Designing an antibody Fv against ribosomal protein L11 methyltransferase

The binder covers a surface made of loops and neighbouring helix residues on the 50S ribosomal protein L11 methyltransferase of Lactobacillales. Nothing here is measured: the structures and the effects of mutations all come from computational prediction.

Target sequence: HPLRVSRFLTIVPKWEHYTPQQPDELVLTLDPGMAFGTDTHPTTQLMLSLLESLVRGGETMIDVGTGSGILAIAAERLGVSQILATDVDEIAVKNAQANIALNPVSHITVKA

Starting Fv: VH: QVQLVQSGGGVVQPGRSLKLSCLASGYTIDEYIMNWVKQRPGRGLEWIGRIDSLYDELHYNQDFKDRFTISRDKSKNTLYLQMNSLRPEDTAVYYCAREGPRYLRDWGQGTLVTVSS VL: DIQMTQSPSTLSASVGDRVTITCKASENIYKVLSWYQQKPGKAPKLLIYGANRLATGVPSRFSGSGSGTDFTLTISSLQPDDFATYYCGQDVDLPLTFGQGTKVEVK

The two are predicted to dock like this:
């Protein structure tokens, strides 16, 4: 089920047919696999809200320990121009790449 | 669909007060930042201030801070601009606008205020 | 305060022309630059946000570019509906500030 995280950000599982419910809503589509509960954890929600308040547009960003890639995806949707997302876990790298493909983003590089 | 309908303008004498209204529909005004913008005849746009009701934050352009007050009424979904000690240079169209992620997305139709003797 | 300077102030053009308007900020505003269109008696209408992102419902003949301090609005083939005044605006820092406007008028 969809989760509104902030004024403009909503997390949606990939199988959901979701229509934005609020003006200027930015939908972050994720494959819920084993990691969906982690993406909806209060700490992750706080980081997304902080990111929303901090991004101005045109920045470059490094997302260390990217996990599902949700912060990197949100950052590009908010206007960050280039993101390097890293994780030492090869499963996390694959998950991040799969989630990136579900979203209208093209400036994220994922590395182990 | 977001709509902002403005009212409360008119012709007033210098030194008087006027309260402008901006009725929002299609969303709850407390969830978004709302702005007031002034446009004098034949001139550009000048930001007056904004209210972020979610975090109880008010910010004003210093040029207006001592005479203009922004407020809202949640039960009426309405934004207000209280304008005191009006001067002839306050003659302008006043717009309310809902802020998206760092841009002014939806604008009201504007309210003309004329300050003259 | 961040000052926004547009050029030209007035531009005469014909239908079909490629039109370019520039906006310069007095300090780095990253990509937090919007373009608005305003016709006489009407409210401004958002065209472009984030320097280069088209607002919903805006024709693809409009495009934006730039970052930092130098920004450009381009209309690839001017249409009759595009004769209007255009404003740039920044939302990096308060007070929000706008360029002085560029009037695009029929030649």
């Amino acid at each position: 089920h969809p989760l509104r995280v902030s004024r403009f950000l909503t997390i949606v599982p990939k199988w959901e047919h979701y229509t934005p419910q609020q003006p200027d809503e930015l939908v972050l589509t994720l494959d819920p696999g084993m990691a969906f509960g982690t993406d909806t954890h209060p700490t992750t929600q706080l980081m997304l809200s902080l990111l929303e308040s901090l991004v101005r547009g045109g920045e470059t960003m490094i997302d260390v320990g990217t996990g599902s890639g949700i912060l990197a995806i949100a950052a590009e949707r908010l206007g960050v121009s280039q993101i390097l997302a890293t994780d030492v876990d090869e499963i996390a790298v694959k998950n991040a790449q799969a989630n990136i493909a579900l979203n209208p983003v093209s400036h994220i590089t994922v590395k182990a | 669909q977001v709509q902002l309908v403005q009212s409360g303008g008119g012709v007033v004498q210098p030194g008087r007060s006027l309260k402008l209204s901006c009725l929002a529909s299609g969303y709850t005004i407390d969830e978004y930042i709302m702005n007031w913008v002034k446009q004098r005849p034949g001139r550009g746009l000048e930001w007056i201030g904004r209210i972020d009701s979610l975090y109880d934050e008010l910010h004003y352009n210093q040029d207006f801070k001592d005479r203009f007050t922004i407020s809202r009424d949640k039960s009426k979904n309405t934004l207000y601009l209280q304008m005191n000690s009006l001067r002839p240079e306050d003659t302008a169209v006043y717009y309310c606008a809902r802020e998206g992620p760092r841009y002014l997305r939806d604008w009201g139709q504007g309210t003309l205020v004329t300050v003259s003797s | 305060d961040i000052q926004m300077t547009q050029s030209p102030s007035t531009l005469s053009a014909s239908v079909g022309d490629r039109v370019t308007i520039t906006c310069k900020a007095s300090e780095n505003i990253y990509k937090v630059l919007s373009w608005y269109q305003q016709k006489p008696g009407k409210a401004p209408k958002l065209l472009i946000y984030g320097a280069n992102r088209l607002a919903t419902g805006v024709p693809s003949r409009f495009s934006g570019s730039g970052s930092g301090t130098d920004f450009t609005l381009t209309i690839s083939s001017l249409q009759p509906d595009d004769f209007a005044t255009y404003y740039c605006g920044q939302d990096v820092d308060l007070p929000l500030t706008f360029g002085q406007g560029t009037k695009v008028e029929v030649k």

Numbering runs sequentially along each chain, without an antibody numbering scheme. The heavy chain covers the target's Arg4, Arg7, Phe8 and the loop from Gln22 to Asp24, and reaches toward Ser53. The light chain covers the loop from Arg56 to Gly58 and the backbone of helical Glu76 and Arg77. Binder residues are labelled heavy-chain or light-chain, and the residues they contact are the target's. Each mutant is compared with the parent, the best design so far.

1. Heavy-chain Gly100, in CDR-H3, only grazes Phe8 and Asp24. What does p.Gly100Gln do? Result: The mutant ranks far worse and cannot be placed reliably on the target. Glycine needs little room and allows unusual backbone angles, so glutamine may crowd the site or reshape the loop.

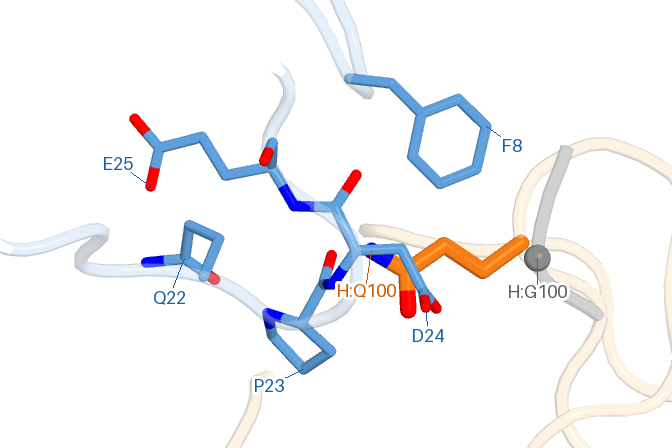
Heavy-chain p.Gly100Gln is laid onto the parent's pose near Phe8 and Asp24, with the old side chain gray, the new one orange and target residues blue. Only one of the repeated predictions is pictured each time, with dashes for its possible hydrogen bonds; only those that persist from model to model count as bonds in the text.

2. Heavy-chain Tyr32, in CDR-H1, hydrogen-bonds to Arg4 and rests against Arg7, Phe8 and Pro23. Heavy-chain Tyr55, in CDR-H2, brushes Arg7, and light-chain Tyr30, in CDR-L1, lies against Arg56. How does heavy-chain p.Tyr32His + p.Tyr55Ser with light-chain p.Tyr30Met fare? Result: It is predicted to impair binding severely, leaving no dependable pose. Losing aromatic surface on both chains may be the cause, but the mutations cannot be judged separately.

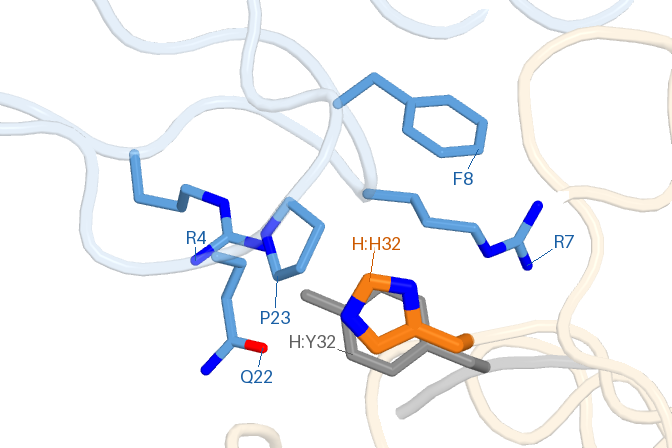
Heavy-chain p.Tyr32His is shown with Arg4, Arg7, Phe8 and Pro23.

3. Heavy-chain Arg105, in CDR-H3, forms a salt bridge with Asp24. What follows from p.Arg105Trp? Result: The design ranks much lower, and its placement is uncertain. The charge pair is no longer possible, but the likelier trouble is fitting a broad, rigid ring where a flexible chain lay.

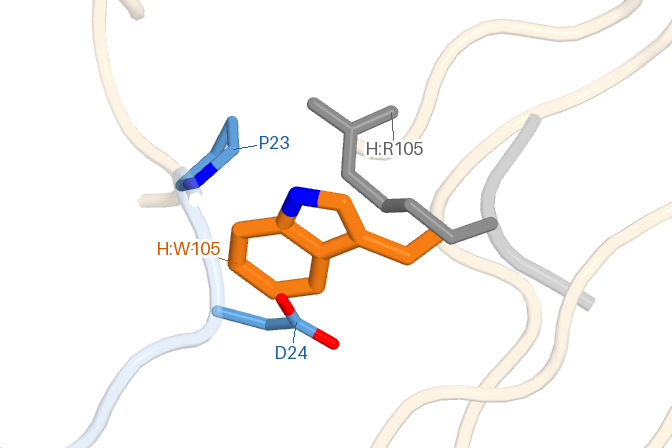
Heavy-chain p.Arg105Trp is shown beside Pro23 and Asp24.

4. In CDR-H1, heavy-chain Glu31 makes a salt bridge with Arg4 and a backbone hydrogen bond to Arg7, while heavy-chain Ile33 skims Arg7. What is the effect of p.Glu31Asp + p.Ile33Val? Result: The pair ranks worse. The backbone bond and the faint contact with Arg7 persist, but the salt bridge disappears. Aspartate, one carbon shorter, probably falls short of Arg4, although the valine may also contribute to the decline.

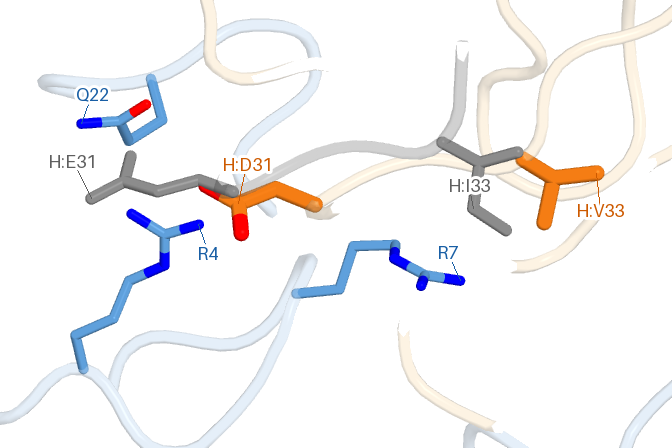
Heavy-chain p.Glu31Asp + p.Ile33Val is shown with Arg4, Arg7 and Gln22.

5. In CDR-H3, heavy-chain Arg98 leans on Pro23 and pairs with Asp24, and heavy-chain Tyr103 both touches and hydrogen-bonds to Asp24. Where does p.Arg98Gly + p.Tyr103Arg leave the design? Result: It ranks far lower, with no credible arrangement of the complex. An arginine elsewhere in the loop apparently cannot replace the original contacts around Asp24, though either mutation might be responsible.

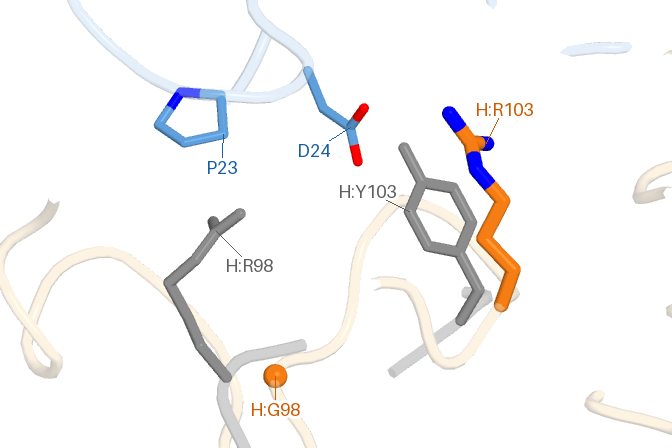
Heavy-chain p.Arg98Gly + p.Tyr103Arg is shown near Pro23 and Asp24.

6. Heavy-chain Arg102, in CDR-H3, hydrogen-bonds to the backbone of Ser53 and Val55 and lies against the like-charged Arg56. Heavy-chain Tyr32 sits among Arg4, Arg7, Phe8 and Pro23, and heavy-chain Gly100 near Phe8 and Asp24. What about p.Tyr32Phe + p.Gly100Pro + p.Arg102Gln? Result: The combination is predicted to impair binding greatly and yields no trustworthy pose. Proline may distort the loop, and glutamine may miss the backbone that arginine reaches.

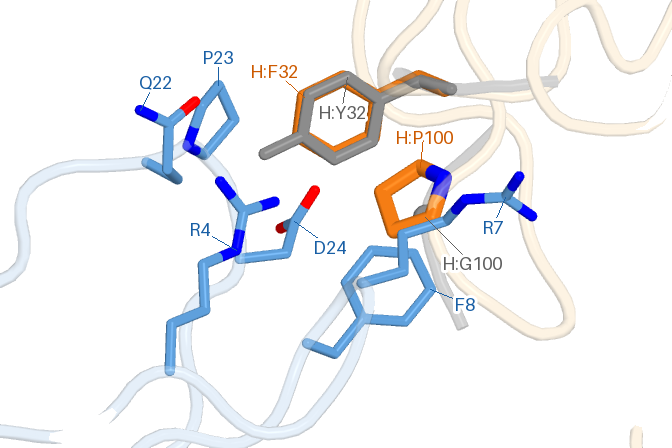
Heavy-chain p.Tyr32Phe + p.Gly100Pro is laid onto the parent's pose among Arg7, Phe8, Pro23 and Asp24.

7. Heavy-chain Tyr32 offers a hydrogen bond to Arg4 and a ring to Arg7, Phe8 and Pro23. What does p.Tyr32Phe do alone? Result: The ranking is essentially unchanged, and the parent stays. The ring now meets Arg7, Phe8 and Gln22. The hydrogen bond is gone, as is heavy-chain Glu31's salt bridge with Arg4. The hydroxyl therefore seems dispensable, which points to the other mutations in mutant 6 and cautions against blaming mutant 4 on that salt bridge alone.

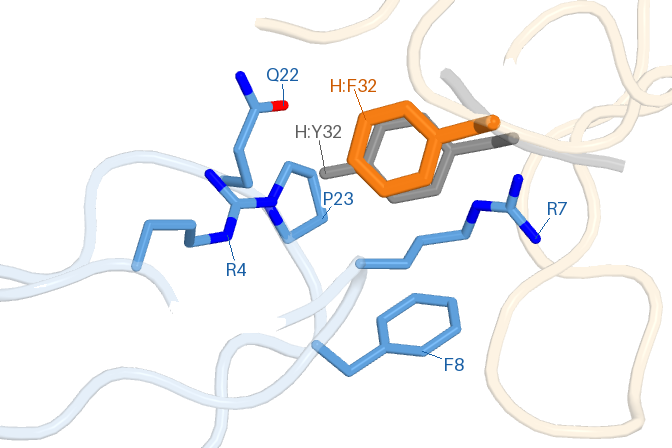
Heavy-chain p.Tyr32Phe is shown with Arg4, Arg7, Phe8 and Gln22.

8. Heavy-chain Tyr27, in CDR-H1, rests on Pro23. Light-chain Lys31, in CDR-L1, lies along Gly57 and Gly58, and light-chain Val92, in CDR-L3, just reaches Arg56. How does heavy-chain p.Tyr27Val with light-chain p.Lys31Gln + p.Val92Asp compare? Result: It is predicted to improve binding and becomes the parent. Light-chain Asp92 forms a salt bridge with Arg56. Light-chain Gln31 keeps the glycine contacts, hydrogen-bonds to the backbone of Gly58 and makes a backbone-to-backbone bond with Arg56. Heavy-chain Val27 has no lasting contact, and heavy-chain Arg102 lets go of Val55 and Arg56. Less positive charge and better hydrogen bonding around Arg56 plausibly explain the gain, though no mutation is isolated.

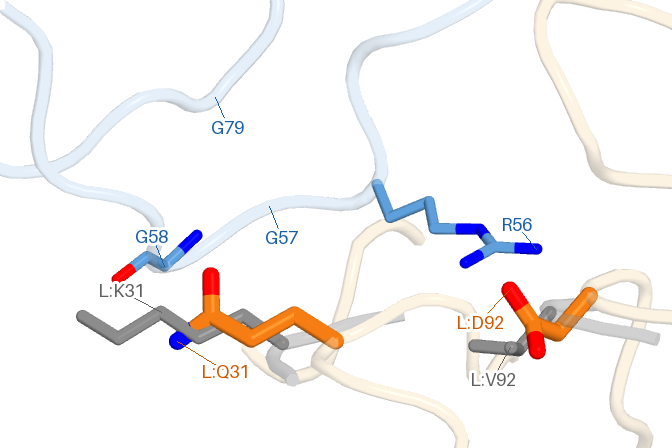
Light-chain p.Lys31Gln + p.Val92Asp is shown beside Arg56, Gly57 and Gly58.

9. In this parent, heavy-chain Arg105 lies against Pro23, without its earlier salt bridge. What comes of p.Arg105Ala? Result: The mutant ranks higher and is carried forward. Alanine only brushes Asp24, but heavy-chain Val27, Tyr32 and Arg98 all gain contact with Pro23. A small side chain seems to let its neighbours settle around the proline, which also fits the tryptophan result.

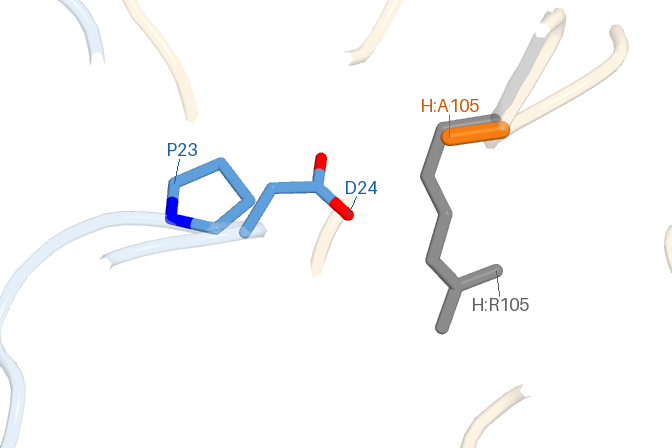
Heavy-chain p.Arg105Ala is shown beside Pro23 and Asp24.

10. Heavy-chain Leu54, in CDR-H2, is in faint contact with Arg7, as heavy-chain Ala105 is with Asp24. What happens with p.Leu54Met + p.Ala105Phe? Result: This pair ranks much worse. Methionine lies against Arg7 and phenylalanine against Pro23, but heavy-chain Val2, Val27 and Tyr32 lose Pro23. The ring probably displaces its neighbours, in keeping with the other mutations at 105, although methionine's share is unknown.

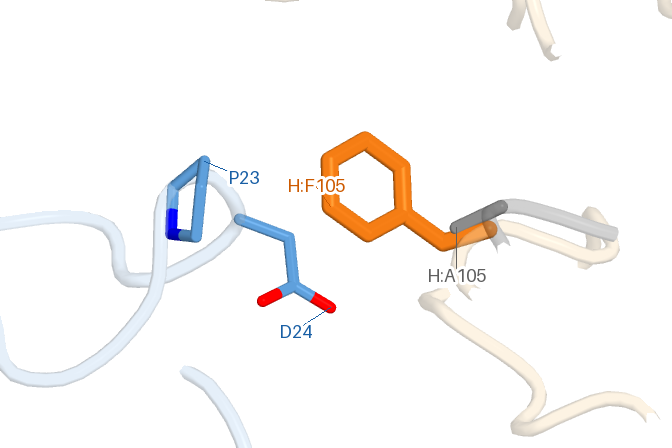
Heavy-chain p.Ala105Phe is shown with Pro23 and Asp24.

11. Heavy-chain Tyr32 now hydrogen-bonds to Arg4 and Gln22 and contacts Arg7, Phe8 and Pro23. Heavy-chain Pro101, in CDR-H3, sits against Phe8 and Asp24. How does p.Tyr32Phe + p.Pro101Leu do? Result: It ranks better and takes over as parent. Phenylalanine nestles among Arg7, Phe8, Gln22 and Pro23, leucine contacts Phe8, and heavy-chain Glu31 gains a hydrogen bond to Gln22. Nonpolar side chains likely suit the surroundings of Phe8. The neutral mutant 7 hints that leucine matters, but it had a different parent, so the credit stays with the pair.

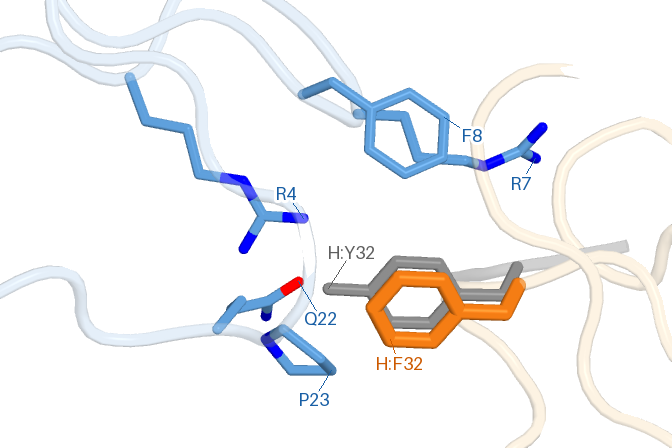
Heavy-chain p.Tyr32Phe is shown among Arg7, Phe8, Gln22 and Pro23.

12. Heavy-chain Gly100 still grazes Phe8 and Asp24, and light-chain Tyr30 still lies against Arg56. What does heavy-chain p.Gly100His with light-chain p.Tyr30Leu bring? Result: A large drop in rank follows. Histidine contacts Phe8 and Asp24 and hydrogen-bonds to the latter's backbone, while leucine touches Arg56 and Glu59. The light chain also gains contacts with Gly57 and Gly79. However, heavy-chain Phe32 and Arg98 lose Pro23, and heavy-chain Arg102 loses Ser53. Bulk at 100 may shift the Fv, trading established contacts for less useful ones, though the leucine could share the blame.

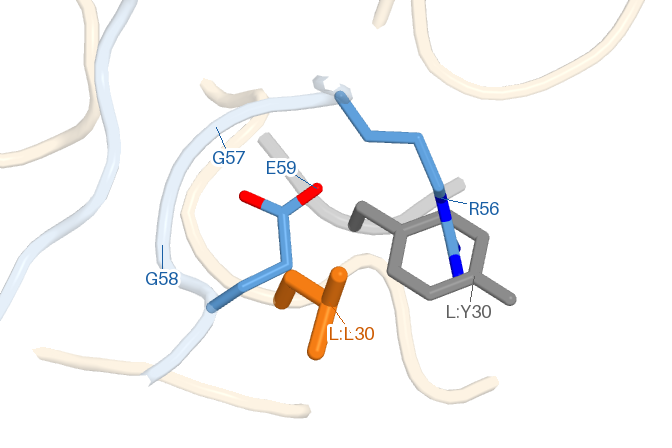
Light-chain p.Tyr30Leu is shown near Arg56 and Glu59.

13. Heavy-chain Phe32 contacts Arg7, Phe8, Gln22 and Pro23. Heavy-chain Asp52, in CDR-H2, pairs with Arg7, and light-chain Tyr30 flanks Arg56. What of heavy-chain p.Phe32Glu + p.Asp52Gly with light-chain p.Tyr30Phe? Result: The mutant is predicted to impair binding markedly. Glutamate forms a salt bridge with Arg7, glycine makes no steady contact, and the light-chain ring stays on Arg56. Arg7 gains contacts with heavy-chain Ile33 and Glu99, loses its backbone bond with heavy-chain Glu31 and comes near the like-charged heavy-chain Arg98. Moving the salt bridge apparently does not repay the lost ring contacts at 32.

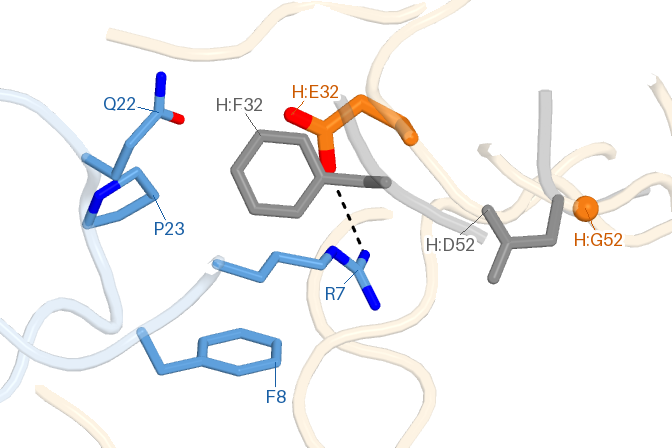
Heavy-chain p.Phe32Glu + p.Asp52Gly is shown with Arg7, Phe8 and Pro23.

14. Heavy-chain Arg98 holds Pro23 and Asp24, heavy-chain Gly100 borders Phe8 and Asp24, and light-chain Tyr30 meets Arg56. How does heavy-chain p.Arg98Lys + p.Gly100Leu with light-chain p.Tyr30Ser rank? Result: It ranks far lower, and its position on the target is unresolved. Crowding at 100 would fit the earlier mutants, but lysine lacks arginine's flat, hydrogen-bonding head and serine lacks a ring, so the cause remains open.

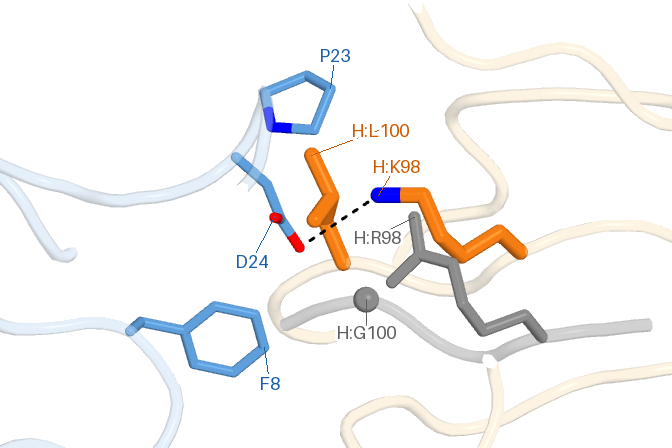
Heavy-chain p.Arg98Lys + p.Gly100Leu is shown near Phe8, Pro23 and Asp24.

15. Heavy-chain Leu54 now rests against Arg7. What does p.Leu54Gln do? Result: The ranking hardly moves, and the parent is kept. Glutamine hydrogen-bonds to Arg7, so a polar contact seems worth about as much here as a nonpolar one.

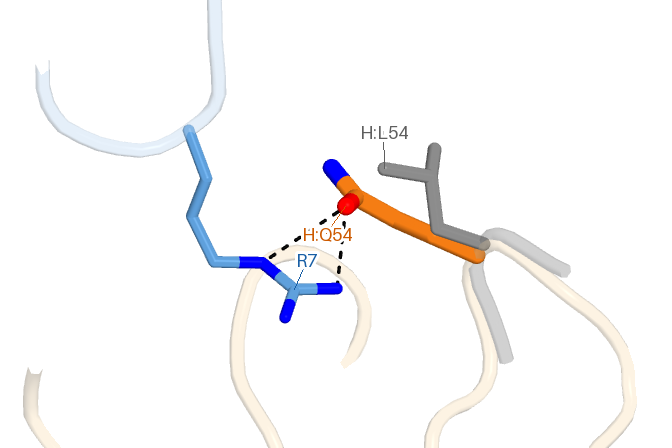
Heavy-chain p.Leu54Gln is shown beside Arg7.

The best design overall is mutant 11, which ranks far better than the start and has a confidently predicted interface. It carries heavy-chain p.Tyr27Val + p.Tyr32Phe + p.Pro101Leu + p.Arg105Ala and light-chain p.Lys31Gln + p.Val92Asp.

Final Fv: VH: QVQLVQSGGGVVQPGRSLKLSCLASGVTIDEFIMNWVKQRPGRGLEWIGRIDSLYDELHYNQDFKDRFTISRDKSKNTLYLQMNSLRPEDTAVYYCAREGLRYLADWGQGTLVTVSS VL: DIQMTQSPSTLSASVGDRVTITCKASENIYQVLSWYQQKPGKAPKLLIYGANRLATGVPSRFSGSGSGTDFTLTISSLQPDDFATYYCGQDDDLPLTFGQGTKVEVK

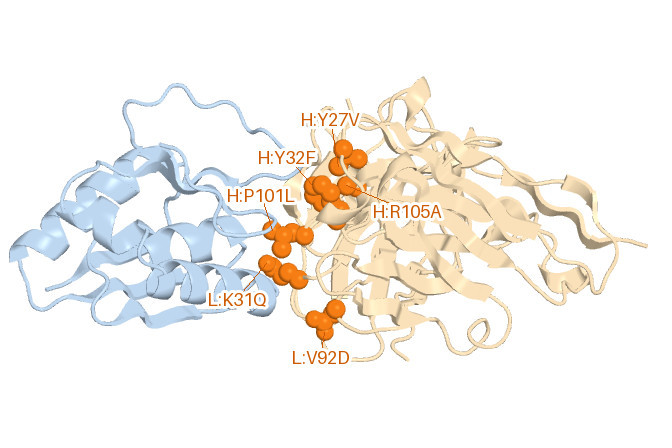
The final complex shows the target in pale blue and the binder in pale orange, with side chains that differ from the start as orange spheres.

The predictions favor a close, largely nonpolar fit around the target's Phe8 and Pro23, supplied by an aromatic ring at heavy-chain 32, leucine at heavy-chain 101 and a small residue at heavy-chain 105. They favor keeping heavy-chain Arg98 and Tyr103 at Asp24, heavy-chain Arg102 at the Ser53 backbone and light-chain Tyr30 at Arg56, although these are only ever changed in combinations. The target's arginines are best met by acids: heavy-chain Glu31 for Arg4, heavy-chain Asp52 for Arg7 and light-chain Asp92 for Arg56, with a neutral light-chain Gln31 bonding to the adjoining backbone. Heavy-chain 54 accepts leucine or glutamine. The predictions argue against replacing heavy-chain Gly100, putting a large ring at heavy-chain 105, or gaining new contacts at the expense of those around Pro23.